Shaping a minibinder against RadC

The binder covers a mostly helical surface of RadC, a DNA repair protein from Bacillales, where hydrophobic side chains lie beside charged ones.

Target sequence: MYKMCEGNGVQLELLCVKEEKGKYVPAKRVDIFSLRVVKDSSVLYKNRCIRSPKDGFDLFKEVFGELDREYFVVICLNNRSEPNHINVAHIGDISNCIVTAREVFKLAIVTNSKNVILFHTHPSGNPEPSQEDKDVTRRLVEAGRIIGIEVLDHLVIGDESFVSLKERGYV

Starting binder, a 76-residue minibinder: GKTVDIYIPAPEELIPRVREQASLLKKLIQKKYPDLDVRFTIIPDPNATEMEVKFRLLQIIVGFFEYDEEEFLKNQ

This is the structural model for those sequences.
């Protein structure tokens, strides 16, 4: 049962076509889907809980090694801070508008994950976060707080180093 | 301004938490749309699950903060 009425402001058509009467939006014909999670691969790693930014960085490097373009990656954690799932949310030309709460949290919700850690790479090798990195982080942290899946950190991955946005105060 | 009525079905045991989550979301929506009167109604539903509540909250976030950009790109 889907219902949203919108009639004001910058976003006129959210999920509803009318603001009054409580009438459902005339949805386009959309069949009800089964959501399927397909495992692409798995890796063995010798740890254990993710308890620090360094642990996250080490896991990321073990799984992905060196990357030659901008990746945005979500590692989903269970109640024991153990990585359960890894989602490559984006590859290539990341703009500030491509990384969305929908793409970040979809897998975490389906897998009943407790927390997420966000990662992205800078092809330059310089892990210093841009303003866009900080802004998207703040938005994703707030979305996670609302949904109840905490964003524990966002690591910006450079050549041989990283920056933890939590340590910088952006998480 | 305009009024938006938003319904969240939730199992009874989660309702207090869902009210708190809805309050946070209401503040966020009204920060972006100050003239919008957002009203949340949490509907007790013994068939609703925690996963469905989380998806509903994500759906609302997407609708207010991500929908226009996605729909625009889709229509190109």
């Amino acid at each position: 049962m889907y219902k949203m009425c919108e009639g004001n402001g910058v976003q006129l058509e959210l999920l509803c076509v009318k603001e009054e009467k409580g009438k459902y939006v005339p949805a386009k014909r959309v069949d009800i889907f089964s959501l399927r999670v397909v495992k692409d691969s798995s890796v063995l790693y010798k740890n254990r809980c993710i308890r620090s930014p360094k642990d996250g960085f080490d896991l990321f490097k073990e799984v992905f090694g060196e990357l030659d373009r901008e990746y945005f990656v979500v590692i989903c954690l269970n109640n024991r801070s153990e990585p359960n799932h890894i989602n490559v949310a984006h590859i290539g030309d990341i703009s500030n508008c491509i990384v969305t709460a929908r793409e970040v949290f979809k897998l975490a919700i389906v897998t009943n994950s407790k927390n997420v850690i966000l990662f992205h790479t800078h092809p330059s090798g310089n892990p210093e976060p841009s303003q866009e990195d900080k802004d998207v982080t703040r938005r994703l942290v707030e979305a996670g707080r609302i949904i109840g899946i905490e964003v524990l950190d966002h690591l910006v991955i450079g050549d041989e180093s990283f920056v933890s946005l939590k340590e910088r105060g952006y998480v | 301004g305009k009024t938006v009525d938003i319904y969240i079905p939730a199992p009874e045991e989660l309702i207090p938490r869902v009210r708190e989550q809805a309050s946070l979301l209401k503040k966020l929506i009204q920060k972006k749309y100050p003239d919008l009167d957002v009203r949340f109604t949490i509907i007790p539903d013994p068939n609703a699950t925690e996963m469905e509540v989380k998806f509903r909250l994500l759906q609302i976030i997407v609708g207010f903060f991500e929908y226009d950009e996605e729909e625009f790109l889709k229509n190109q």

All structures here are computed, and whether a change helps or hurts binding is a prediction that no experiment has checked.

At the start, the binder's second helix lies along target residues T100 to V110 and reaches A143, I146 and I147, while its first helix meets target I146 and I147. Each step makes replacements in the current lead, the best design so far, and is compared with it. The binder's modelled position moves with every step, so contacts can change away from the replaced residues.

What do F55L and V62T do in the second helix? Binder F55 rests against target L35, K106, I109 and V110, and V62 against target R102.

Result: The design comes out ahead in the prediction, and both replacements are carried forward. L55 keeps only target I109, and T62 grazes R102. A smaller residue at 55 may let the helix settle better, but the thinner contacts do not explain the gain.

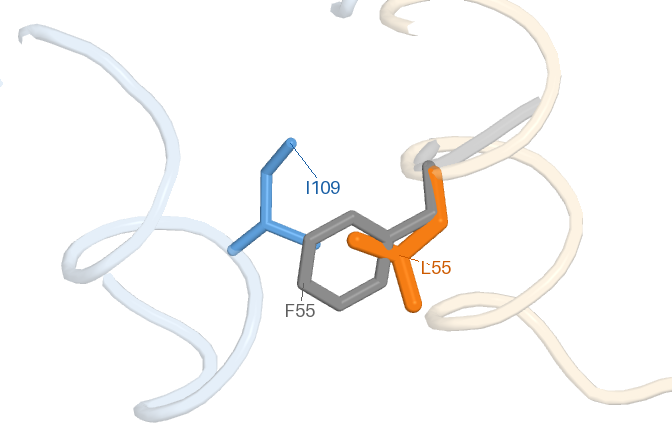
F55L beside target I109, with the old binder overlaid on the new pose; in the close-ups, old side chains are gray, new ones orange and target residues blue. Dashes in these pictures mark polar contacts in a single prediction; the text counts only contacts that most of the models share.

How does the design respond to L24M, K31R and F65E? Binder L24 only brushes target R145 and I146, while K31 and F65 have no lasting hold on the target.

Result: A predicted gain makes this the current lead, with all three replacements kept. M24 and the unchanged L28 now lie against target I146. R31 forms a salt bridge with target E142, and E65 with target R139. Binder E66 trades its backbone hydrogen bonds to target A101 and R102 for a salt bridge with R102. Paired charges around a better covered hydrophobic patch probably help, though no single replacement can be credited.

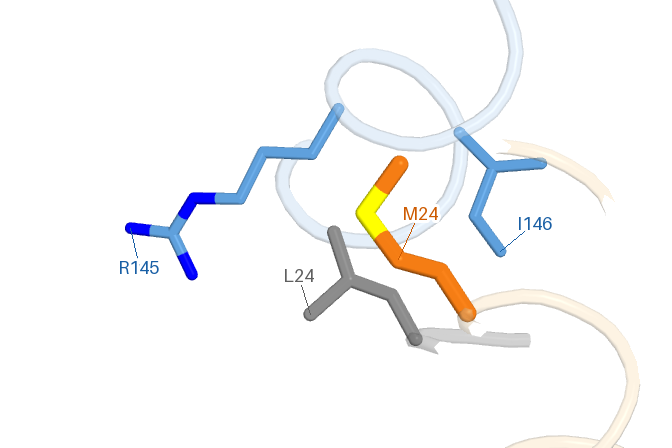
L24M with target R145 and I146.

What follows from L28V and R31F in the first helix? Binder L28 touches target I146, and R31 pairs with target E142.

Result: The prediction is about level, so the lead stays. V28 meets target E142 instead, F31 finds no stable partner, and binder M24 picks up target R145. The salt bridge from position 31 therefore seems dispensable, at least in this combination.

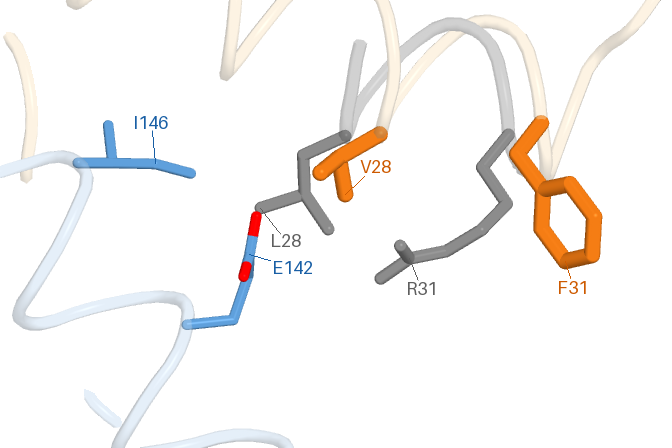
L28V and R31F with target E142 and I146.

Do E13H and K32T matter? Both change first-helix residues that have no regular contact with the target.

Result: There is little predicted change, and neither is kept. The new side chains also stay clear of the target, which likely explains the tie. Binder E65 adds a hydrogen bond to the backbone of target A101 without evident benefit.

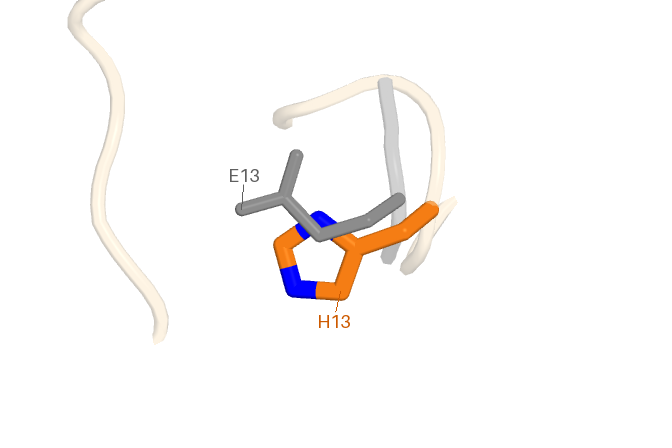
E13H, with no target residue near enough to draw.

What happens when L58V and E65D shorten two side chains? Binder L58 sits among target A101, R102, F105, I109 and I147, and E65 pairs with target R139.

Result: This version falls behind in the prediction and is dropped. V58 keeps the same neighbors, but D65 loses the salt bridge and only skims target R139. Aspartate has glutamate's charge with one carbon less of reach, a plausible cause, although valine may contribute.

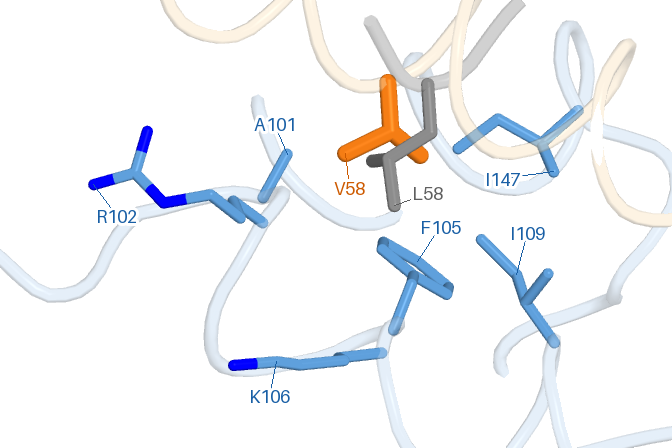
L58V among target A101, R102, F105, K106, I109 and I147.

What about E12R, R19K and K74R? The first two lie in the binder's first helix and the other in its third, and none engages the target consistently.

Result: Predicted binding is roughly unchanged, and the lead stands. The new residues find no partners either, so even the charge reversal at 12 is probably too remote to matter.

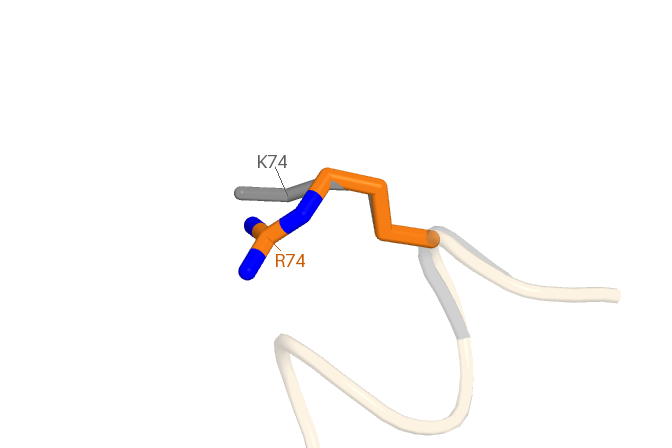
K74R, with the old binder overlaid on the new pose and no target residue in range.

How do the charge reversals R56E and E66K play out? Binder R56 has no settled partner, while E66 touches target T100 and pairs with R102.

Result: They bring a predicted loss and are set aside. E56 hydrogen bonds to the backbone of target M1, but K66 puts a positive charge near target R102, and binder L57 leaves target I147. Turning attraction into repulsion is the likeliest cost.

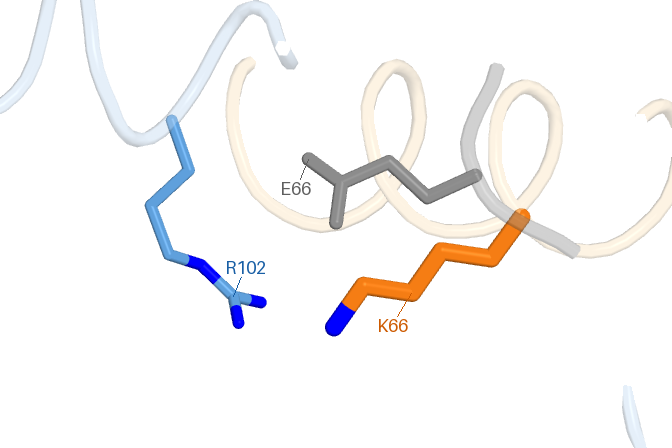
E66K near target R102, with the old binder overlaid on the new pose.

Where do K27R, L57I and L73A take the design? Of the three binder residues, only L57 holds a contact, with target I147.

Result: It comes out behind in the prediction, so the lead is retained. I57 reaches both target I146 and I147, while R27 and A73 stay off the interface. Binder E65 takes over target T100 from E66. These contacts give no clear reason for the loss.

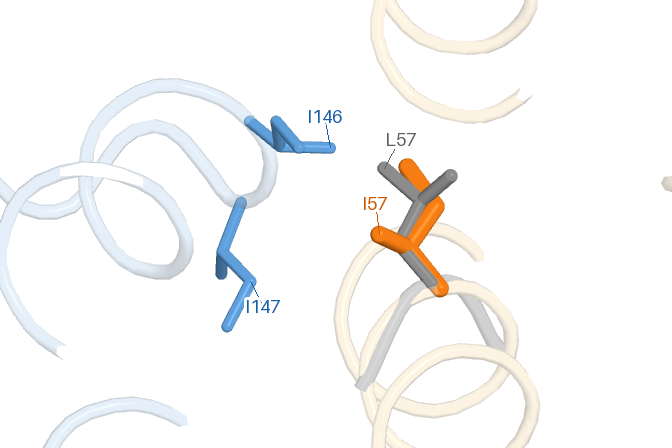
L57I with target I146 and I147, the old binder overlaid on the new pose.

What is the effect of M24E and E66D? Binder M24 covers target I146, and E66 meets target T100 and R102.

Result: The prediction shows a loss, and both are discarded. E24 makes only glancing contact with target I146, D66 loses its partners, and binder Q21 gives up its hydrogen bond to the backbone of target I147. A charge likely suits the hydrophobic spot poorly, and aspartate again appears too short.

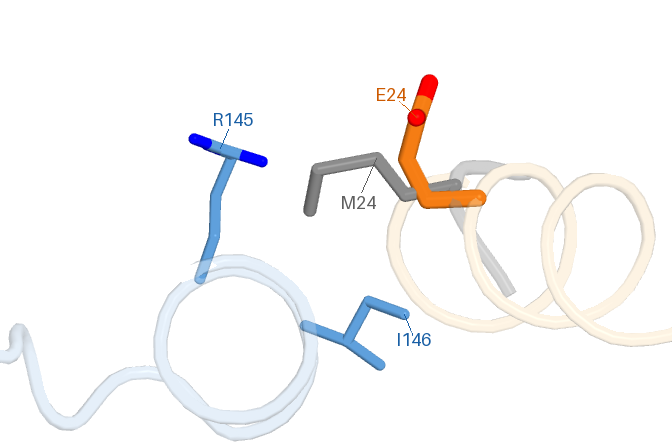
M24E with target R145 and I146.

How do L28I and Y67F fare? Binder L28 lies against target I146, while Y67, in a loop, has no fixed contact.

Result: The pair trails the current lead in the prediction and is not kept. I28 touches target E142 and I146, and F67 brushes target V10. Binder Q21 loses its bond to target I147, and E66 slips off target T100. Those indirect changes may be the cost, but the cause is uncertain.

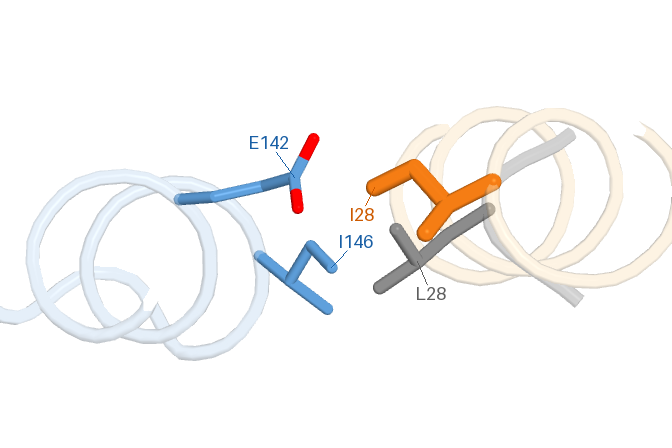
L28I with target E142 and I146, the old binder overlaid on the new pose.

What comes of Q21H, M51L and K54R? Binder Q21 hydrogen bonds to the backbone of target I146 and I147, M51 touches target V110, and K54 lies along target I109 and I147.

Result: A large predicted loss leaves the lead in place. H21 keeps the bond to target I146 but not I147. L51 adds target I109, and R54 reaches target I149 and bonds to the backbone of I147 and G148, while binder L57 loses target I147. The arrangement around that helix end may be disturbed, but the contacts do not account for so large a drop.

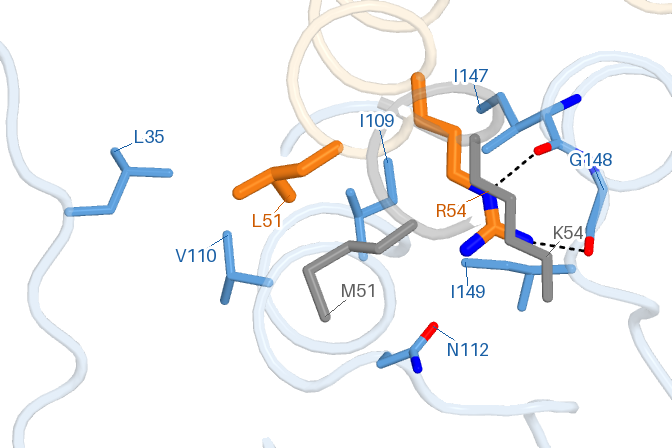
K54R and M51L with target L35, I109, V110, N112 and I147 to I149.

What do L28M and L58A change? Binder L28 meets target I146, and L58 occupies the patch around target F105 and I109.

Result: The two designs are about even in the prediction, and the lead is unchanged. M28 touches target E142 and I146, while A58 retains only faint contacts. Binder Q59, I61 and T62 gain target R102, A101 and T100, respectively, perhaps compensating. The tie suggests that E65D, more than the smaller residue at 58, drove the earlier loss with L58V.

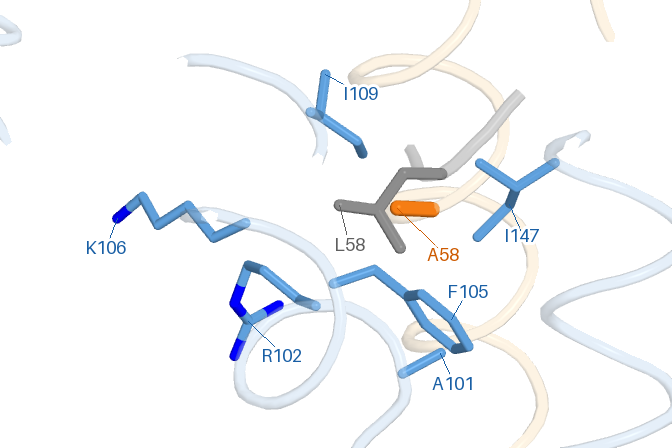
L58A among target A101, R102, F105, K106, I109 and I147.

Do Y33F, Q59E and E69A make a difference? These binder positions, in a loop and the second and third helices, all lack persistent target contacts.

Result: No clear predicted gain or loss appears, and none is adopted. E59 hydrogen bonds to target Y2, while F33 and A69 remain unengaged. Small gains and losses nearby, including binder L57 leaving target I147, may cancel.

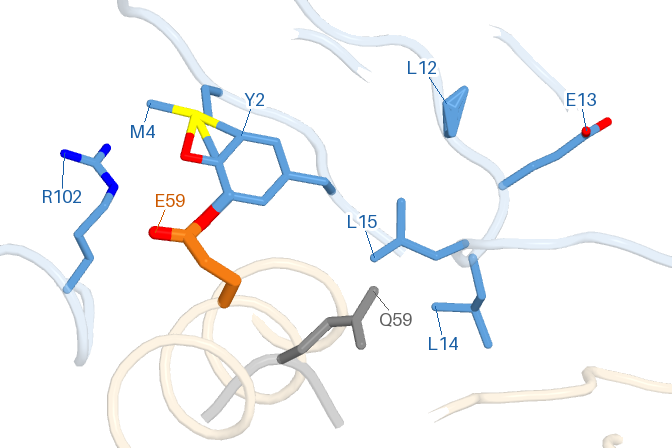
Q59E with target Y2, M4, L12 to L15 and R102.

How does the interface take I61V, E65G and E66L? Binder I61 nestles against target A143, I146 and I147, while E65 and E66 pair with target R139 and R102.

Result: The design comes out far behind in the prediction and is dropped. V61 makes only light contact, G65 and L66 hold nothing, and binder R31 loses its bridge to target E142. Removing both acidic partners while thinning the hydrophobic contact probably adds up, and glycine may also loosen the helix.

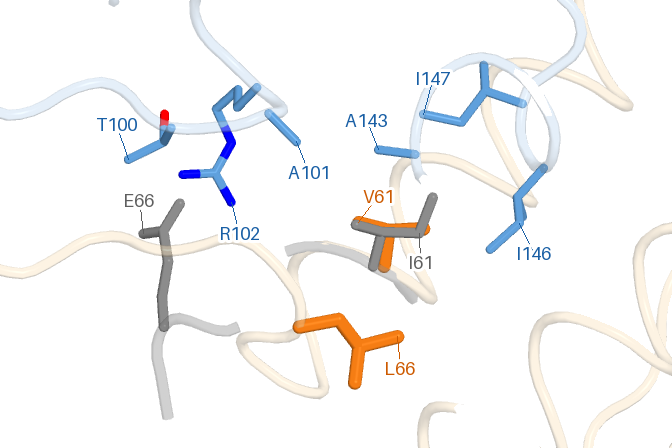
I61V and E66L with target T100, A101, R102, A143, I146 and I147.

What happens with L55Y, Q59V and T62W? Binder L55 touches target I109, Q59 has no regular partner, and T62 adjoins target R102.

Result: The predicted loss is large, and none is carried forward. Y55 adds target L12, V59 meets target L14, and W62 lies against target R102, but binder E66 loses both target T100 and its bridge to R102. The bulky rings may crowd the helix out of position.

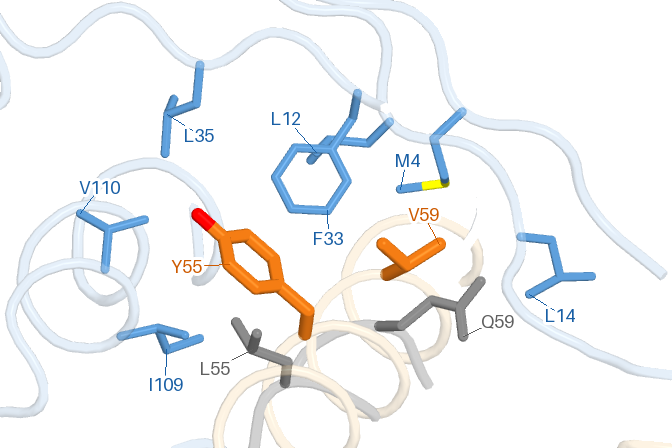
L55Y and Q59V with target M4, L12, L14, F33, L35, I109 and V110.

The best design overall comes from the second step and carries L24M, K31R, F55L, V62T and F65E. It is ahead of the start in the prediction, with a confidently modelled interface.

Final binder: GKTVDIYIPAPEELIPRVREQASMLKKLIQRKYPDLDVRFTIIPDPNATEMEVKLRLLQIITGFEEYDEEEFLKNQ

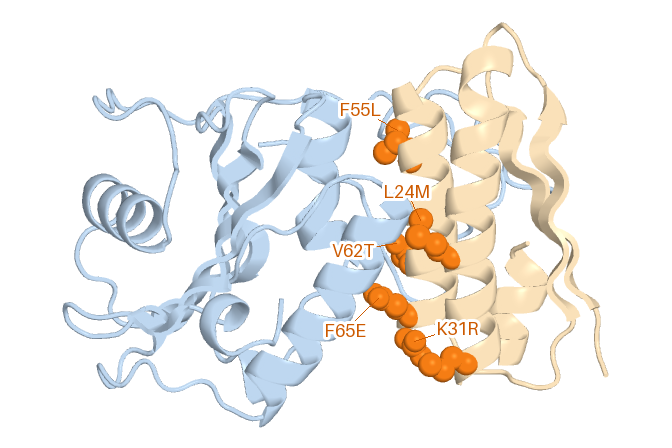
The final complex, with the target pale blue, the binder pale orange and side chains that differ from the start as orange spheres.

For this target, the predictions favor hydrophobic cover of I109, V110, I146 and I147. Binder M24, L25, L28, M51, L55, L57, L58 and I61 supply it, along with the stem of K54, although position 58 tolerates alanine in one combination. Binder Q21 adds hydrogen bonds to the target backbone at I146 and I147, and designs that lose the latter bond fall behind.

At the edge, the predictions favor glutamate at binder positions 65 and 66, long enough to reach target R139 and R102. Binder R31 pairs with target E142 but appears optional. They disfavor shortening or removing those glutamates, a positive charge at 66, an acid at 24, and large aromatic residues at 55 and 62. Since every step combines replacements, each of these preferences remains an inference.